A tyrosine sits partway along an accessible β-strand of this target, a DUF4240 domain-containing protein from Micromonospora, with a helix and a long loop contributing to the surface around it. A 72-residue minibinder is modelled against this site.

Target: MDGPLTKDPESGWFSVRCVFRFAGEPLPTYEERITLWRAGGFEQAMALAEDEARKYAEMFDGCEYIGLAQGYRLYDEPGHGAEAFSLMRDSSLDPDSYLTSFFDTGDERQGRIDAQ

Starting binder: MYSIKVEVDIEVNEKGNLDVKVEVYVKDEDGNEEPVAFMTVENLDPEAIYTVFPLIEQMVELAKKRIEKIEQ

Predicted structure:
Amino acid sequence: MDGPLTKDPESGWFSVRCVFRFAGEPLPTYEERITLWRAGGFEQAMALAEDEARKYAEMFDGCEYIGLAQGYRLYDEPGHGAEAFSLMRDSSLDPDSYLTSFFDTGDERQGRIDAQ
Amino acid sequence: MYSIKVEVDIEVNEKGNLDVKVEVYVKDEDGNEEPVAFMTVENLDPEAIYTVFPLIEQMVELAKKRIEKIEQ
Repeated sequence: MDGPLTKDPESGWFSVRCVFRFAGEPLPTYEERITLWRAGGFEQAMALAEDEARKYAEMFDGCEYIGLAQGYRLYDEPGHGAEAFSLMRDSSLDPDSYLTSFFDTGDERQGRIDAQ
Repeated sequence: MYSIKVEVDIEVNEKGNLDVKVEVYVKDEDGNEEPVAFMTVENLDPEAIYTVFPLIEQMVELAKKRIEKIEQ
């Protein structure tokens, strides 16, 4: 198994998570978006991702890119079976409690699958 | 033996808030450094600086996972 600590400076893939806030009532809504970028390094990848984030926010009234971006270099080229995102959290919680605390608090939403 | 390097840059901007940049590297036994994670936070309220620390911890855990994979 080769992890490519590659010497090819233009050939890296990066995953970047950017955070957005939509003004709204009764509460604002937060969205986390993960985008993928081919770049020569983090400086370029982050610049590309943040430029896209600002353009995204401009498409919607009351949307703000809040200036938090987290990137990491992917092991492999994106594609079938490729890891696109990973987050690790240390916790003493058992699995059910962990999920209730961090994954399914009851407040999460995604877009509607069958629009009404 | 591999090691982890974390660089944190914090600047005070024109509004008196913080612009934060964090970069995490994995160093191999030969001293080669590969950046593996990066984070920026724009215009952070100085009183909220401690919200950055758990995010840095997440980035370090990813670097440890990268090392574990390499050593297999």

The binder's third strand pairs with the target's backbone at G67, A69, G71 and R73, while its helix lies against target L68, Y75 and the loop from E83 to D90. Every structure and binding outcome here is a computer prediction, not a measurement. Each variant is made from the best design so far, the working design, and compared with it.

Does predicted binding go up, down or stay flat with L to F at position 62? Up. On the binder's helix, leucine touches target S86, whereas phenylalanine also reaches target Y72. The larger ring probably fills the space better and gives the tyrosine an aromatic partner. F62 joins the working design.

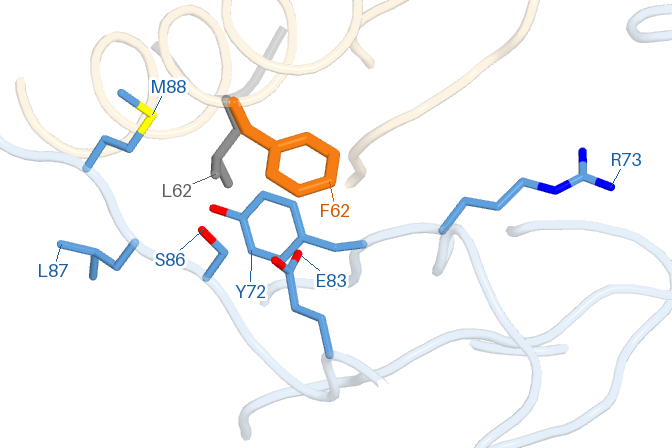
L to F at position 62, with the old side chain gray, the new one orange and target residues, including Y72 and S86, blue. Throughout, dashed lines are the polar contacts of just the one model drawn; a bond that most other predictions lack is treated as absent in the text.

True or false: E to D at position 42 would outperform the working design? False, the two are predicted to tie. The shorter strand residue loses a salt bridge to target R54, but keeps its backbone hydrogen bond to G67 and stays near the like-charged E50. That bridge seems to contribute little. E42 stays.

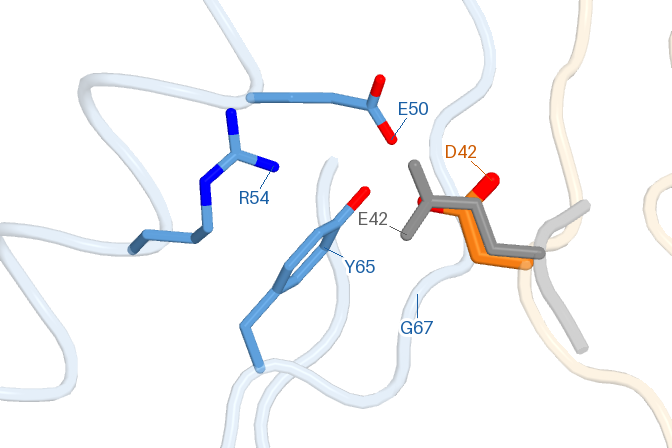
E to D at position 42, near target E50, R54 and G67.

Does binding get better or worse with M to S at position 39 plus R to M at position 66? Worse, most likely. On the strand, serine keeps methionine's contact with target Q70 but loses L68, which binder V41 now touches. Helix position 66 meets target Y75 either way. Lost hydrophobic contact is a plausible cause, though the paired substitutions cannot be separated. Neither is kept.

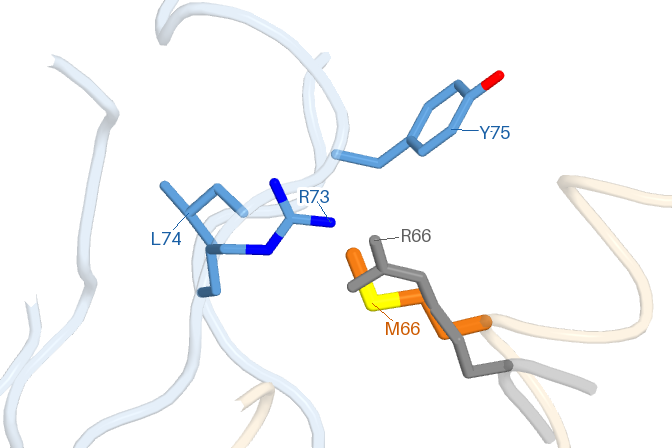
R to M at position 66, near target R73, L74 and Y75.

With F to Y at position 38, is binding tightened or loosened? Seemingly neither, in the model. Both rings rest against F42 and M46 on the target's helix, and the strand's backbone bond to G71 persists. The hydroxyl finds no new partner, and F38 remains.

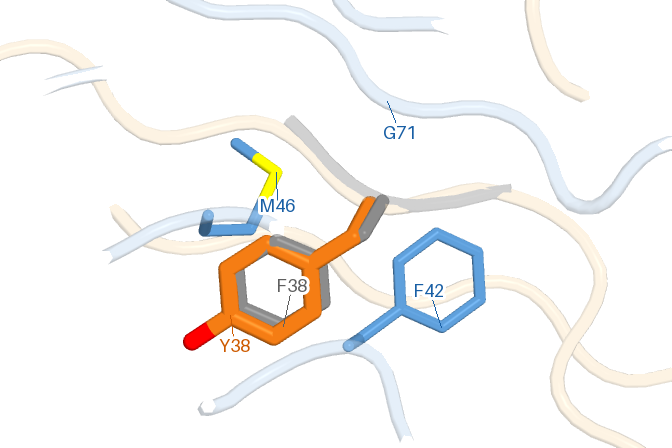
F to Y at position 38, beside target F42, M46 and G71.

Does M to H at position 39 damage the interface? Yes, binding is expected to suffer. Histidine touches target L68 but loses Q70, although binder F38 gains contact with target G71. A rigid, polar ring probably fits here less well than flexible, oily methionine, which stays.

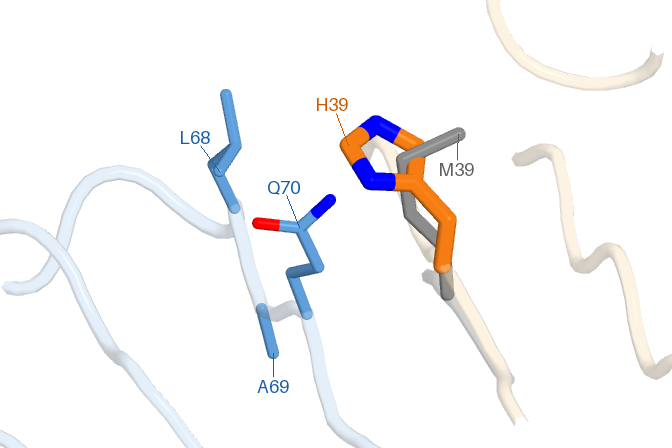
M to H at position 39, beside target L68, A69 and Q70.

Is K to W at position 69 bad news for binding? No, the prediction is neutral. Near the end of the binder's helix, both side chains lean on target Y75, and the much larger tryptophan reaches nothing new. The working design keeps K69.

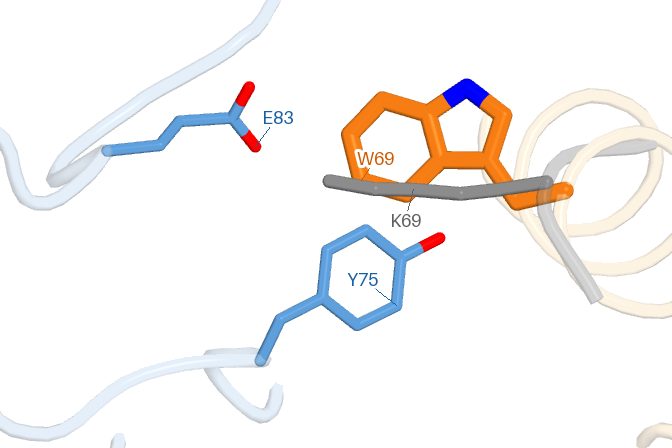
K to W at position 69, with target Y75 and E83.

Up, down or flat: how does M to Q at position 39 affect predicted binding? Down. Glutamine retains contact with target L68 and Q70 and adds a hydrogen bond to Q70, while binder V41 also meets L68. The contacts alone do not explain the drop. Serine, histidine and glutamine are all more polar than methionine, which suggests that this spot prefers a hydrophobic side chain. M39 stays.

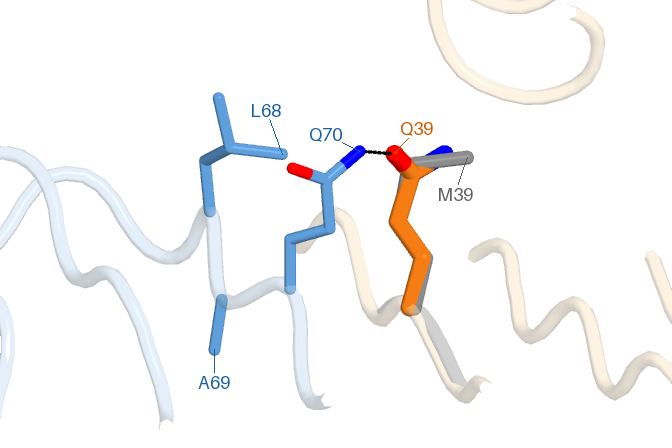
M to Q at position 39, beside target L68, A69 and Q70.

True or false: Q to E at position 58 plus E to R at position 68 would beat the working design? True, according to the prediction. On the helix, E58 still touches target L87 and adds salt bridges to R17 and R89. R68 grazes target M88, where glutamate had no steady partner. Binder E34 also gains a hydrogen bond to target Y75, and binder M59 meets target Y72. Charge pairing may help, but neither substitution is tested alone. Both are carried forward.

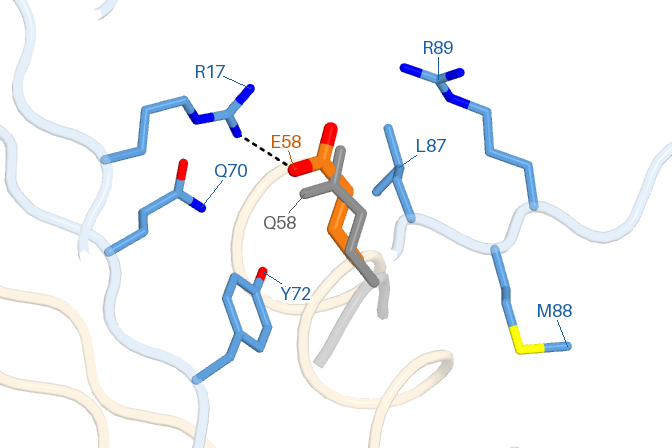
Q to E at position 58, with target R17, L87 and R89.

Is binding better or worse with T to L at position 40 plus I to L at position 70? Better, the model suggests. On the strand, L40 trades a hydrogen bond to target E50 for hydrophobic contact with M46, keeping its backbone bond to A69. On the helix, L70 settles against target L5, which isoleucine only brushed. Target E43 also gains a salt bridge from binder K21 and contact with F38, though binder E23 brings a like charge close. Closer nonpolar packing at either site could be responsible, and both leucines are kept.

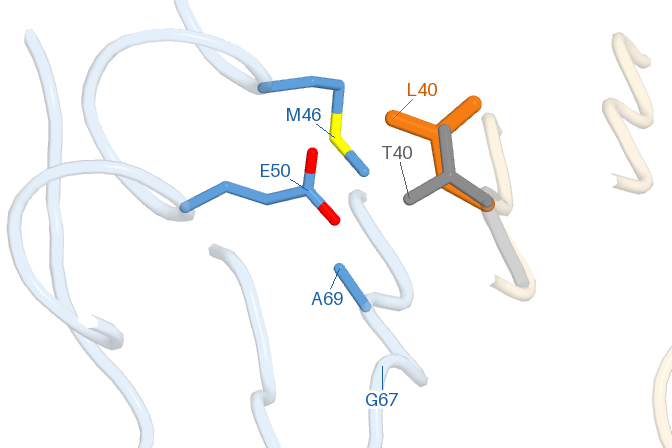
T to L at position 40, near target M46, E50 and A69.

With A to I at position 37 and E to V at position 58, does binding tighten or loosen? It is predicted to loosen greatly. On the strand, I37 adds target Q70 to alanine's contact with Y72. V58 loses the bridges to target R17 and R89 and the contact with L87, merely skimming M88. Binder L55 and M59 also lose hold of target L68 and Y72. Lost charge, crowding by isoleucine or both may unseat the helix. The pair is dropped.

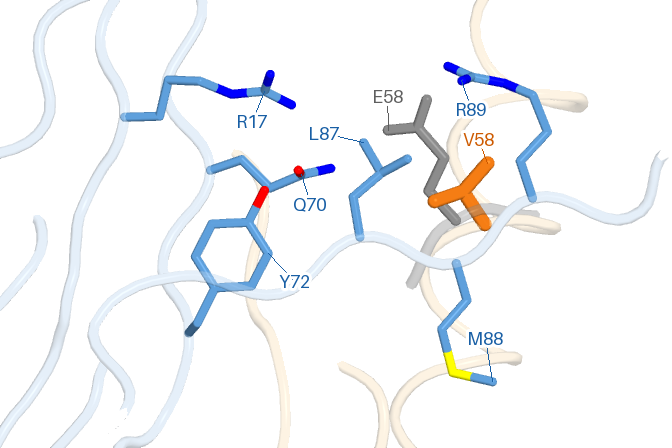
E to V at position 58, with target R17, L87, M88 and R89.

Do F to P at position 38 and F to A at position 62 harm the interface? Yes, predicted binding suffers badly. P38 still meets target F42, M46 and G71 but loses E43, as does binder K21. A62 loses target S86 and hardly reaches Y72, which also parts from binder A37. A backbone bond to G71 survives, but proline generally suits strands poorly, and alanine probably leaves a hollow. Either could contribute, and both phenylalanines stay.

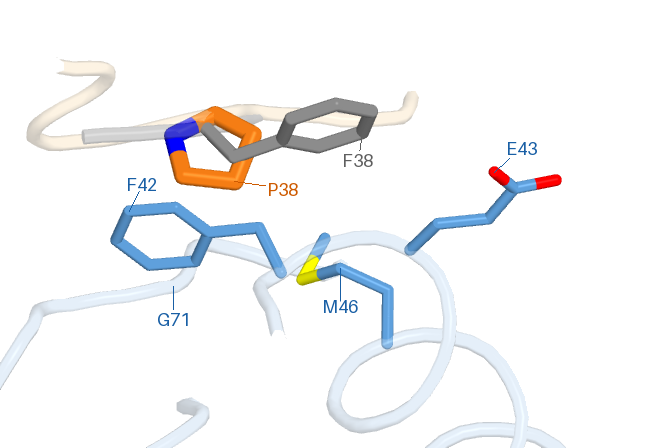
F to P at position 38, beside target F42, E43, M46 and G71.

Is E to L at position 42 bad news? No, computed binding is about the same. Leucine removes the like charge near target E50 and keeps the backbone bond to G67, while binder L40 gains contact with E50. Any repulsion there seems to cost little, and E42 is retained.

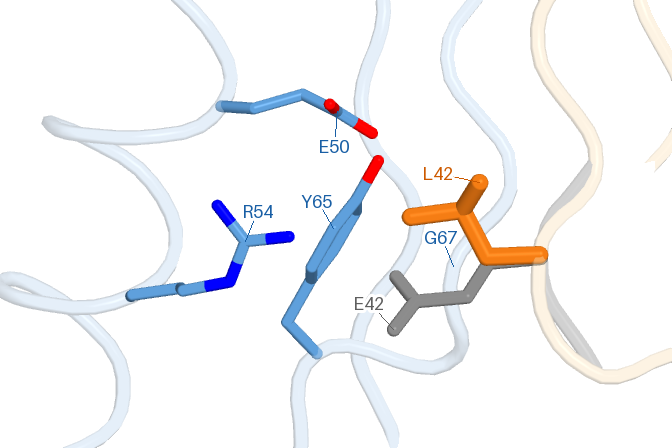
E to L at position 42, near target E50, R54 and G67.

Does E to A at position 61 send predicted binding up, down or nowhere? Up. Glutamate on the helix touches target M88 but sits near the negative D90. Alanine removes that charge, nestles against L87 and forms a backbone hydrogen bond with M88. Binder E57 takes over the bridge to target R89 from E58, and binder L55 gains a backbone hydrogen bond to target Q70. A small, neutral residue probably lets the helix and the target's loop draw closer. A61 enters the working design.

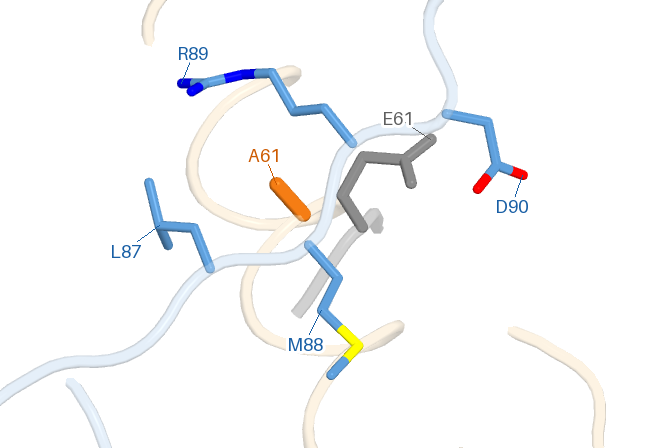
E to A at position 61, beside target L87, M88, R89 and D90.

True or false: F to Y at position 38 would outperform the updated working design? False, the model has them level. Either ring contacts target F42, E43 and M46, with the backbone bond to G71 intact. The hydroxyl again appears merely tolerated, so F38 stays.

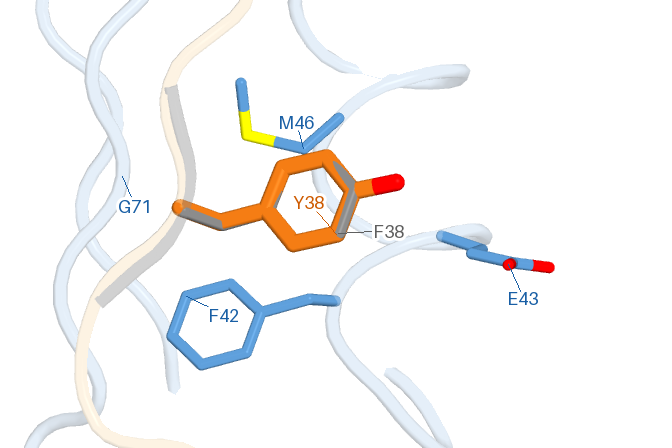
F to Y at position 38, beside target F42, E43, M46 and G71.

Does binding get worse or better with E to S at position 42? Most likely neither, by the prediction. Serine sheds the charge near target E50 and keeps the backbone bond to G67. Binder L55 and E58 lose contacts with target Q70 and Y72, respectively, at no evident cost. The backbone seems to be what matters at this position, and E42 remains.

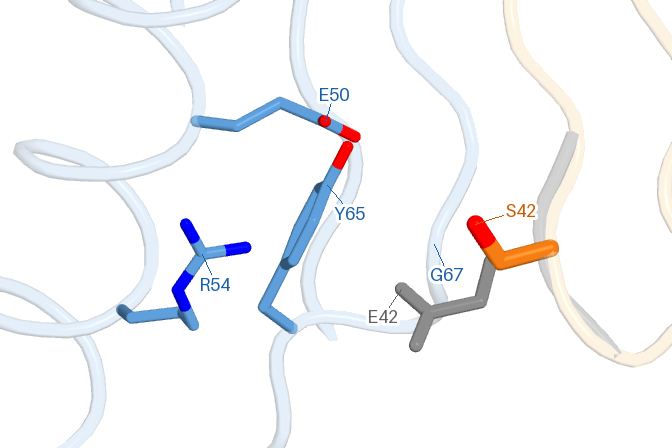
E to S at position 42, near target E50, R54 and G67.

With E to D at position 33, is modelled binding tightened or loosened? Seemingly neither. Both acids only graze target L5 and K7, so shortening this strand residue probably has little to disturb. E33 stays.

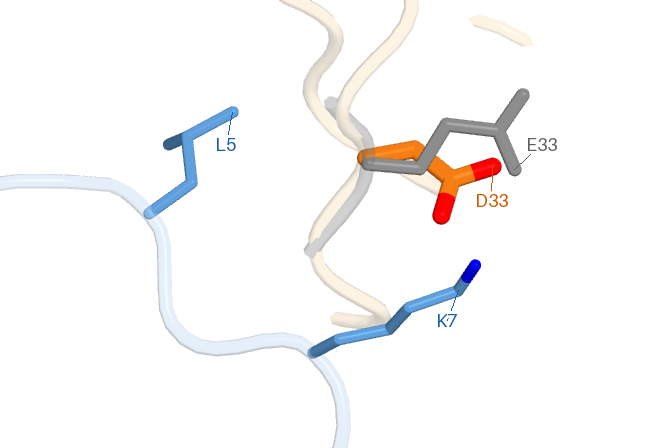
E to D at position 33, near target L5 and K7.

The best design overall carries L40, E58, A61, F62, R68 and L70. It is predicted to bind far better than the start, with a confidently modelled interface.

Final binder: MYSIKVEVDIEVNEKGNLDVKVEVYVKDEDGNEEPVAFMLVENLDPEAIYTVFPLIEEMVAFAKKRIRKLEQ

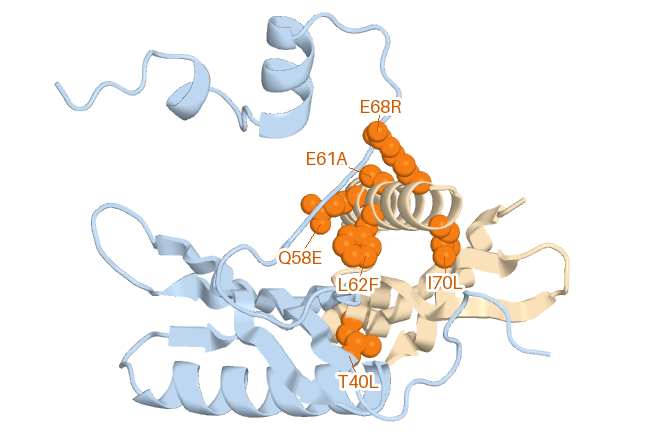
The final complex, with the target pale blue, the binder pale orange and side chains that differ from the start as orange spheres.

For this target, the predictions favor a binder strand that pairs through its backbone at positions 36, 38, 40 and 42. They favor an aromatic ring at 38 against target F42 and M46, and methionine at 39 beside target L68. Along the helix, the clearest preferences are phenylalanine at 62, reaching target Y72, and a small, neutral residue at 61. Glutamate at 58 near target R17 with arginine at 68, and leucines at 40 and 70 against target M46 and L5, are supported only as pairs.

Binder positions 33, 42 and 69 appear indifferent to the substitutions tried. The predictions argue against polar residues at 39 and an acid at 61 near target D90, and most strongly against combining isoleucine at 37 with valine at 58, or proline at 38 with alanine at 62.